The binder covers a mostly helical surface of the phage small terminase subunit from Enterobacterales, where a stretch of charged side chains lies beside a patch of leucines, alanines and methionine.

The target sequence is: MMRVSAIETAQRENNPLRHATAYEQMLVKLAADQRTLKAIFGKELKARKKRELLPFYLPWVSGVLEQGKGAQDDIVMTVMLWRLDVGDIGGAMDIARYAFKYGLTMPGKHRRPPQYMFTEEVALAAMRAHAAGEPVVISQLLDTLALTAAADMPDEVRAKTAQNHRPGVAG

The starting design, a 65-residue minibinder, is: EEEDDDDDDEEEREEERERDVPLLLRLVSGSDKFSAAEKPAIRYDVLEHDSPIALLLYIIALFSP

In silico complex, binder last:
């Protein structure tokens, strides 16, 4: 059974945020969870906590991916990274397809392009999976290349990449 | 009132990258998927960290049959 969302629970408990939009209520929950994670020292312990927290966000993320119209959404962008942090590359790709379609940006003060950050984080998640003795699903890595190359690269970068694909052709 | 946590997440991810680059370089060094001539160029590309696409391509090569 899926857990009742923290927003629904807070509204039932007469929360002072009862008049805030659902998105604003989700941001308050996200901020609290980020503070919880900040207090945890150690990558493995943080990942365990993220696995505990992630199911709460599933109804929000599913709703956005199914019915969203591309508004900036720091919840889904944060969840995308957390899914990668816990090894759920497929779940992160579901969000990435939506985010790149609509041009969403990463949350935070100094934002990297989301396509570049996503690609790097997928690569690192694959390395962590290998180190843990878990399978590395090559098709997900190939799908990441296809997704990010189509959305992000300038034409001159694509042309250079294609030329570099055939070294030694002139034999 | 202050926003402390946007810098903290970026710092944590930078720390993770610093740990993970040596792991990648060890995997490349021990792999038979790359020639001895290719390995120094791969090391340079990984250490410069300028292209996430190159990083992902090396990982695909490492783990492909």
């Amino acid at each position: 059974m899926m857990r009742v969302s923290a927003i629904e629970t807070a509204q039932r408990e007469n929360n002072p945020l009862r008049h805030a939009t659902a998105y604003e209520q989700m941001l308050v929950k996200l901020a609290a969870d980020q503070r919880t994670l900040k207090a945890i020292f150690g990558k493995e312990l943080k990942a365990r906590k993220k696995r505990e927290l992630l199911p709460f966000y599933l109804p929000w993320v599913s709703g956005v991916l199914e019915q969203g119209k591309g508004a900036q959404d720091d919840i889904v962008m944060t969840v995308m990274l957390w899914r990668l942090d816990v090894g759920d590359i497929g779940g992160a790709m579901d969000i990435a397809r939506y985010a790149f379609k609509y041009g969403l940006t990463m949350p935070g003060k100094h934002r990297r392009p989301p396509q570049y950050m996503f690609t790097e984080e997928v690569a690192l998640a694959a390395m962590r999976a290998h180190a843990a003795g878990e399978p590395v699903v090559i098709s997900q890595l190939l799908d990441t290349l296809a997704l990010t190359a189509a959305a992000d690269m300038p034409d001159e970068v694509r042309a250079k990449t294609a030329q570099n694909h055939r070294p030694g052709v002139a034999g | 009132e202050e926003e402390d946590d946007d810098d903290d997440d970026e710092e944590e991810r930078e720390e993770e990258r610093e740990r993970d680059v040596p792991l990648l370089l060890r995997l490349v060094s021990g792999s038979d998927k790359f020639s001895a001539a290719e390995k120094p160029a791969i090391r340079y590309d990984v250490l410069e960290h300028d292209s996430p696409i190159a990083l992902l391509l090396y990982i695909i090569a490492l783990f492909s049959p």

The binder's first helix runs along the charged stretch, and its third lies over the nonpolar patch. All structures here are computed, and each effect is judged from the modelled interface rather than measured. Every mutant is made from and compared with the baseline, the best design so far.

H49L, in the second helix, has a negative predicted effect. His49 only grazes target Glu120, and leucine finds no lasting partner. The binder shifts, bringing its Val21, Leu25 and Leu27 against the target while its Glu16 leaves target Lys43. A residue with little direct contact may still influence how the helices sit. The swap is dropped.

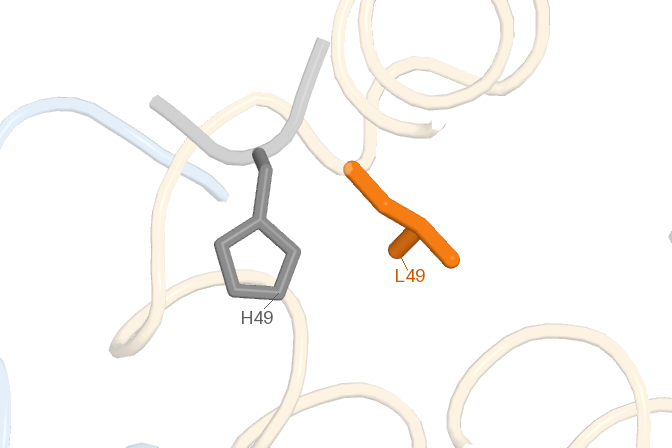
H49L is shown with the old binder laid onto the new pose; in close-ups the old side chain is gray, the new one orange and any target residues blue. These views use one predicted model apiece and draw its polar contacts as dashes; a bond that most other predictions lack is treated as absent in the text.

For R19E, in the first helix, the predicted effect is neutral. Arginine brushes target Lys43, whereas glutamate forms a salt bridge with it. Exposed charge pairs often gain little over being surrounded by water, which may apply here. The baseline stays.

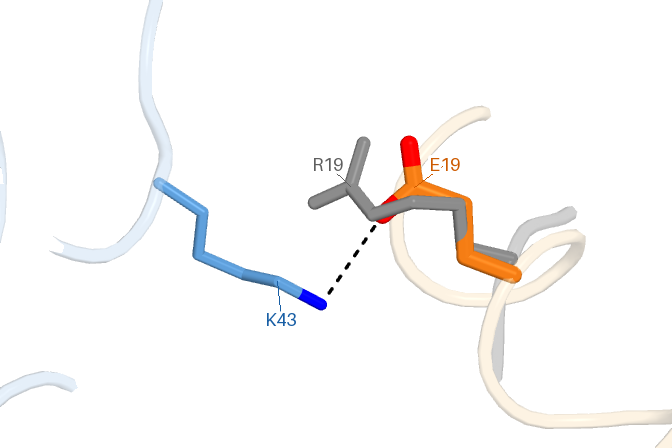
R19E is shown beside target Lys43.

Together, the first-helix swaps D5S and R17Q are also predicted to be neutral, and neither is kept. Position 5 has no stable contact either way. Binder Arg17 forms salt bridges with target Glu120 and Glu121 but sits near the like-charged target Arg112. Glutamine hydrogen-bonds to Glu120 and still rests against target Leu124, shedding both the bridges and the repulsion.

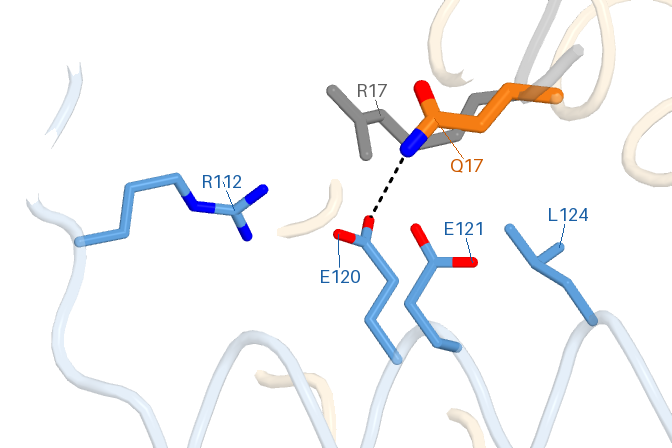
R17Q is shown with target Arg112, Glu120, Glu121 and Leu124.

D4E leaves the prediction essentially unchanged. Near the start of the first helix, aspartate skims target Lys38, and the longer glutamate holds no steady contact. The charge is preserved, and there seems to be little to lose. Asp4 remains.

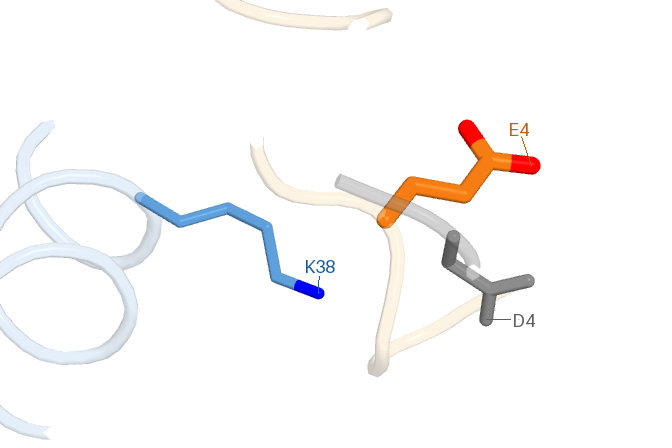
D4E is shown near target Lys38.

R17Q alone has a strongly negative predicted effect, and the binder can no longer be placed reliably. Losing the bridges to target Glu120 and Glu121 cannot be the whole explanation, since the same swap is tolerated alongside D5S. The contacts do not account for that difference. Arg17 stays.

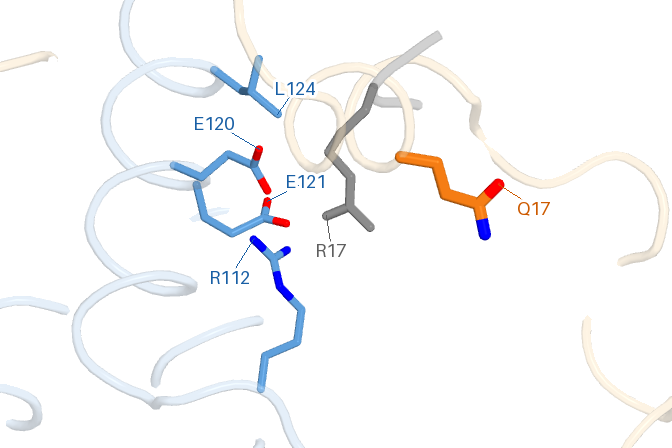
R17Q is laid onto the earlier design's pose, with target Arg112, Glu120, Glu121 and Leu124.

With L24R, the predicted effect is strongly negative. Leu24, in the first helix, lies against target Met127, but the mutant has no dependable placement from which to read contacts. A charged group is probably a poor match for this greasy spot. The swap is discarded.

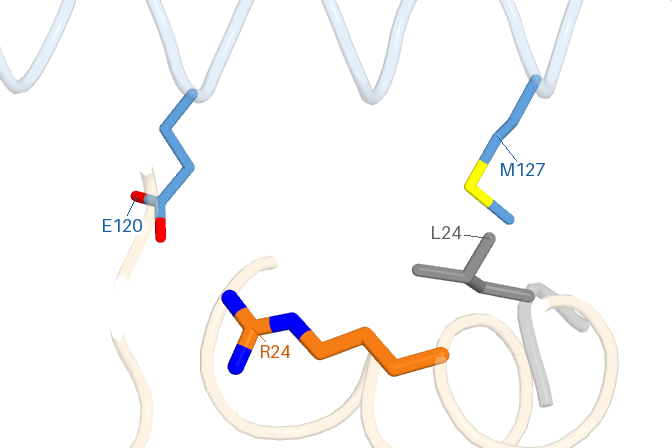
L24R is laid onto the earlier design's pose, with target Glu120 and Met127.

The pair D50Q and I53R has a positive predicted effect. In the loop before the third helix, Asp50 has no regular partner, while glutamine lightly touches target Val157, Lys160 and Thr161. Within that helix, Ile53 rests on target Met153. Arginine keeps this contact, leans on target Leu145, and hydrogen-bonds to the Leu145 backbone and to target Thr148. Its long carbon stem and polar tip seem suited to the edge of a nonpolar patch, although neither swap can be credited alone. Both enter the baseline.

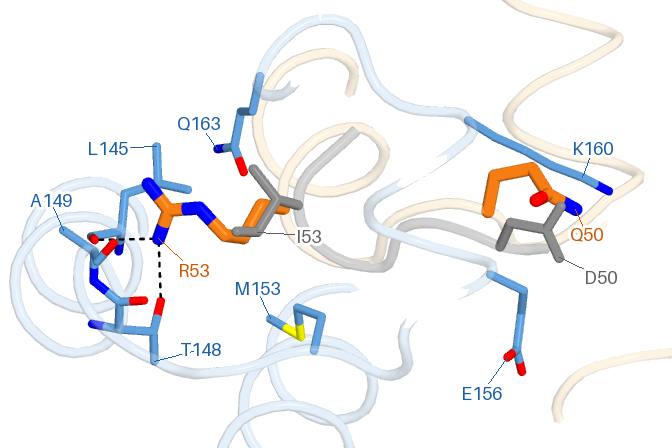
I53R and D50Q are shown with target residues including Leu145, Thr148, Met153 and Lys160.

D6H is neutral in the prediction. Asp6, early in the first helix, lies against target Gly108. Histidine has no lasting contact, and binder Arg17 slips off target Leu124. Neither contact appears essential, and the baseline is unchanged.

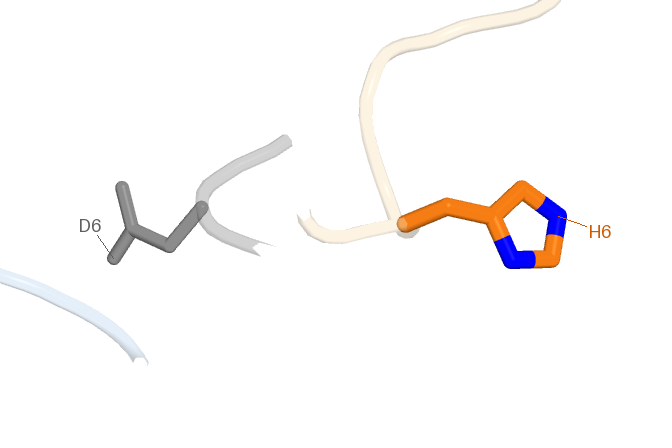
D6H is shown with the old binder laid onto the new pose.

In the third helix, I59V has no appreciable predicted effect. Isoleucine touches target Ala123 and Met127, while valine, one carbon smaller, reaches only Met127. Binder Leu27 also loses its contact with Met127. This position seems to tolerate a small nonpolar trim, but Ile59 is retained.

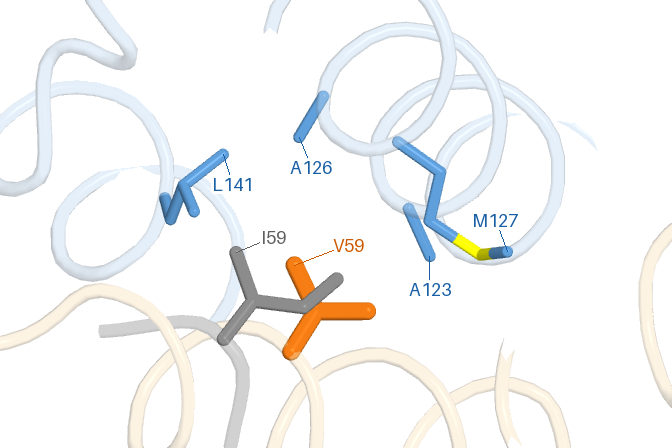
I59V is shown with target Ala123, Ala126, Met127 and Leu141.

Combining L27Q and L56T gives a negative predicted effect. In the first helix, Leu27 rests on target Met127, whereas glutamine merely skims target His130 and Ala131. In the third, Leu56 nestles among target Thr119, Ala123, Leu141, Thr144 and Leu145, of which threonine keeps only the leucines. The binder shifts, rearranging contacts along its first helix. Both swaps make a nonpolar position more polar, so either could be responsible. Neither is kept.

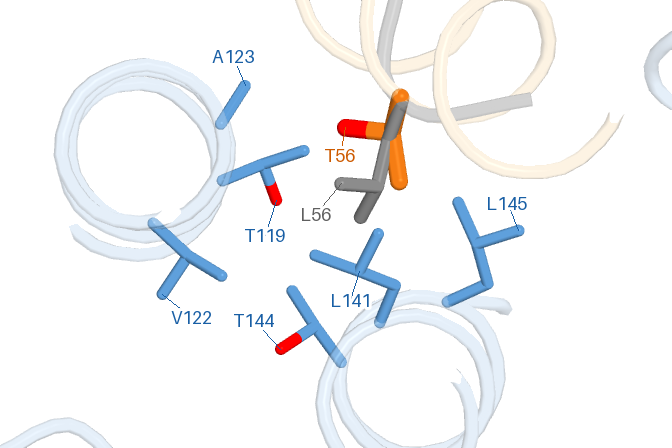
L56T is shown among target Thr119, Val122, Ala123, Leu141, Thr144 and Leu145.

R19K is predicted to be neutral. In this baseline, Arg19 sits near the like-charged target Lys43, and lysine makes no steady contact. As with glutamate earlier, the side chain here seems to matter little. Arg19 remains.

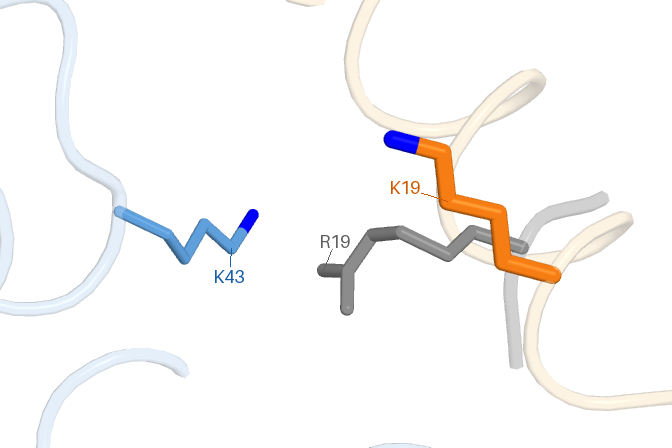
R19K is shown beside target Lys43.

For L24F, the predicted effect is positive. Phenylalanine lies against target Met127 just as leucine does, while binder Leu27 loses touch with Met127 and binder Arg17 with target Leu124. No new partner explains the gain, but an aromatic ring may fit methionine's sulfur-containing side chain better. Together with L24R, this suggests a preference for nonpolar bulk. Phe24 joins the baseline.

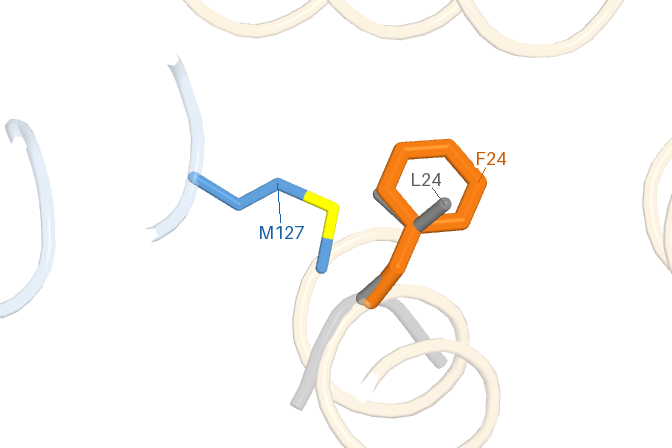
L24F is shown against target Met127.

E16N, in the first helix, has a positive predicted effect. Glutamate lies against target Lys43, whereas asparagine hydrogen-bonds to target Asp85 and Glu121. An uncharged amide can donate hydrogen bonds to acids that would repel glutamate, which probably helps. Nearby, binder Glu12 moves its salt bridge from target Lys46 to Lys50, coming close to the like-charged Asp85, and binder Arg13 gains contact with target Met117. Asn16 is carried forward.

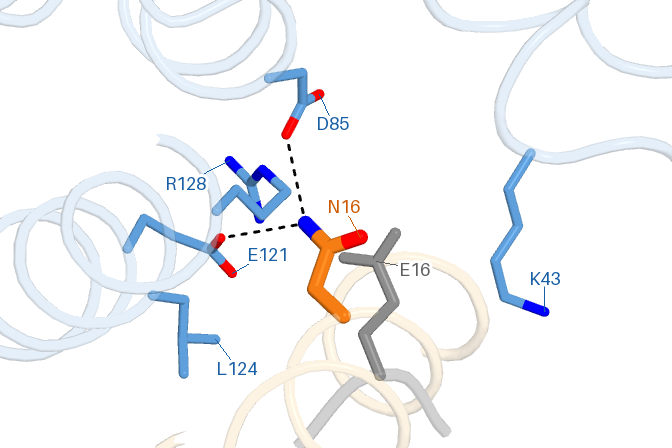
E16N is shown with target Lys43, Asp85, Glu121, Leu124 and Arg128.

E10Q makes no real difference to the prediction. Glu10, in the first helix, hydrogen-bonds to target His110 and forms a salt bridge with target Arg112, while glutamine only grazes His110 and Arg111. These polar links to a target loop apparently add little. The baseline keeps Glu10.

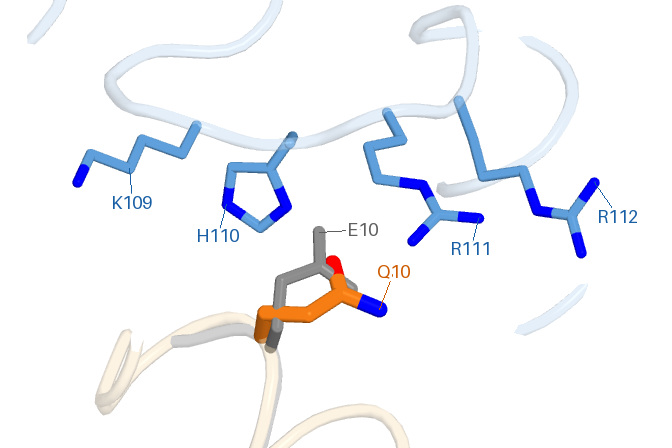
E10Q is shown with target Lys109, His110, Arg111 and Arg112.

With D6L, the predicted effect is again neutral. In this baseline neither side chain has a lasting partner, and binder Glu10 loses its hydrogen bond to target His110 at no evident cost. A nonpolar residue presumably helps only where it has a surface to cover. The swap is set aside.

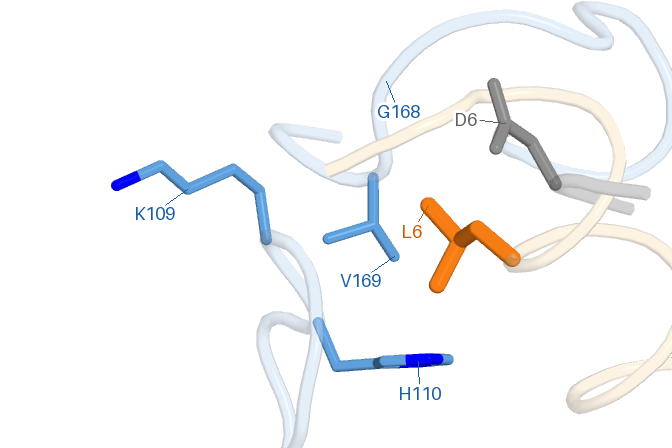
D6L is shown with target Lys109, His110, Gly168 and Val169.

L27E has a large negative predicted effect. Leu27 now rests on target Met127 and His130, but glutamate scarcely reaches His130. Salt bridges rearrange along the first helix: binder Glu12 returns from target Lys50 to Lys46, and binder Glu14 and Asp20 pair with target Arg112 and Lys43, respectively. They apparently cannot make up for replacing a nonpolar contact with a charge. Leu27 stays.

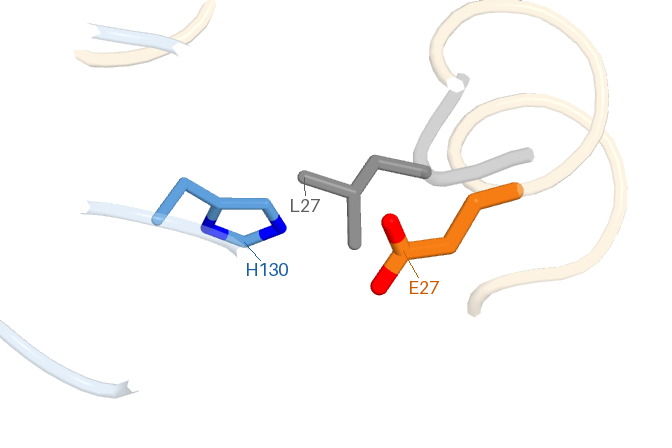
L27E is shown near target His130, with the old binder laid onto the new pose.

For H49N, the prediction is about level with the baseline. His49 now hydrogen-bonds to the backbone of target Asp155, while asparagine just brushes target Glu156. A polar replacement may be easier to accommodate than leucine, although the two are tested on different baselines. His49 is retained.

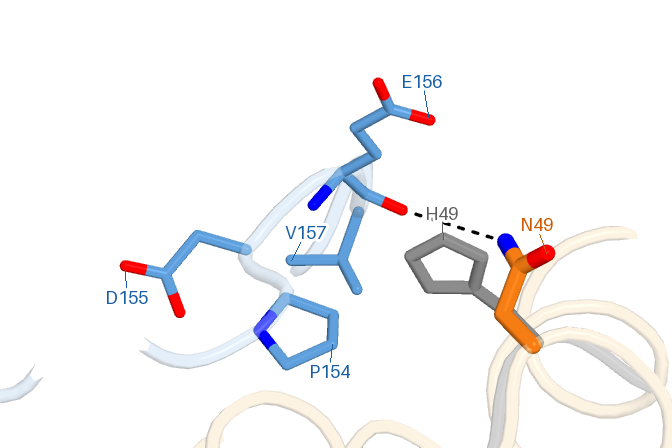
H49N is shown with target Pro154, Asp155, Glu156 and Val157.

P52W, at the start of the third helix, is strongly negative in its predicted effect. Proline sits against target Tyr116, Thr119 and Glu120. Tryptophan keeps these neighbours and adds a hydrogen bond to Glu120, but binder Gln50 loses its backbone hydrogen bond to Tyr116, and binder Arg17 approaches the like-charged target Arg112. The large ring may crowd a tight corner, or proline may be needed to shape the start of the helix. The swap is dropped.

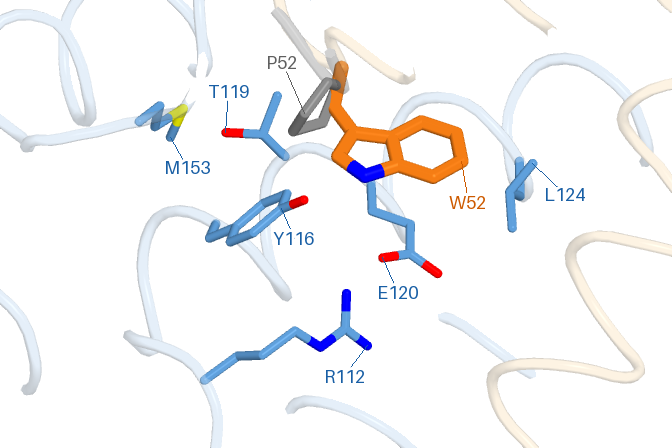
P52W is shown with target residues including Arg112, Tyr116, Thr119 and Glu120.

L55V, in the third helix, has a strongly negative predicted effect. Leucine presses on target Ala123, which the shorter valine hardly reaches. The first helix changes too: binder Asn16, Asp20 and Leu23 lose contacts with target Asp85, Arg128 and Met127, respectively, and binder Arg17 nears target Arg112. Leucine's reach may help seat both helices, and valine is also generally less suited to a helix. Leu55 stays.

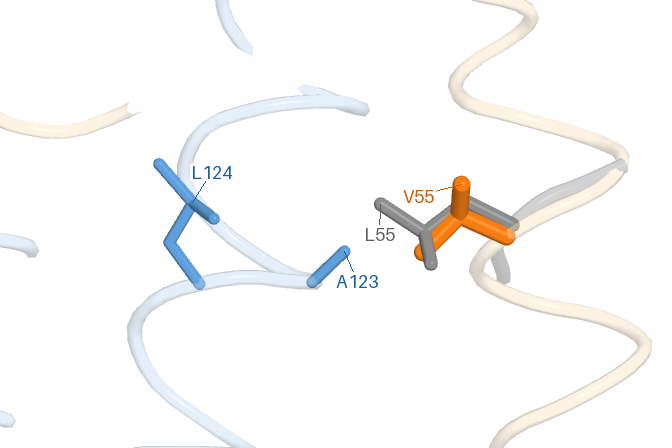
L55V is shown with target Ala123 and Leu124.

The best design overall carries E16N, L24F, D50Q and I53R. Their combined predicted effect relative to the start is strongly positive, and the interface is modelled with confidence.

Its sequence is: EEEDDDDDDEEEREENRERDVPLFLRLVSGSDKFSAAEKPAIRYDVLEHQSPRALLLYIIALFSP

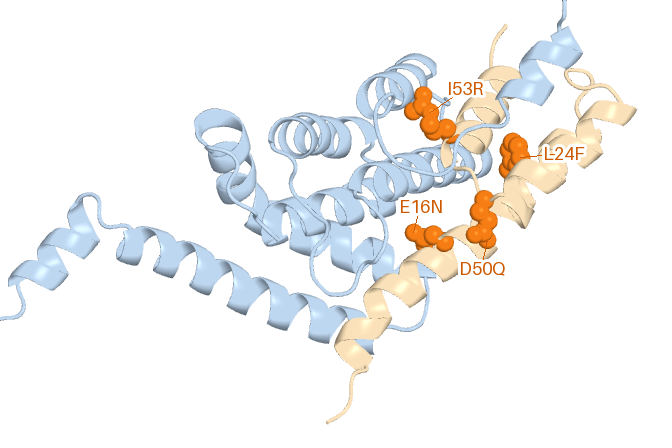
The whole final complex is shown with the target pale blue, the binder pale orange and the side chains that differ from the start as orange spheres.

Against this target, the predictions favor a closely fitted nonpolar face. On the binder's third helix, Pro52, Leu55, Leu56, Ile59 and Ile60 cover the surface around target Thr119, Ala123, Leu141 and Leu145. On the first, Phe24 and Leu27 cover target Met127, with an aromatic ring preferred to leucine at 24.

Around that face, the predictions favor hydrogen-bonding side chains: binder Asn16 toward target Asp85 and Glu121, and Gln50 and Arg53 as a pair, with the arginine reaching target Leu145 and Thr148. Binder Arg13 and Arg17 supply positive charge opposite the target's acids, though the first is untested and the evidence for the second is mixed. Swaps at binder positions 4, 6, 10 and 19 change little. The changes to avoid are charge at 24 or 27, a bulky ring at 52, a shorter branched side chain at 55, leucine at 49, and polar replacements at 27 and 56 together.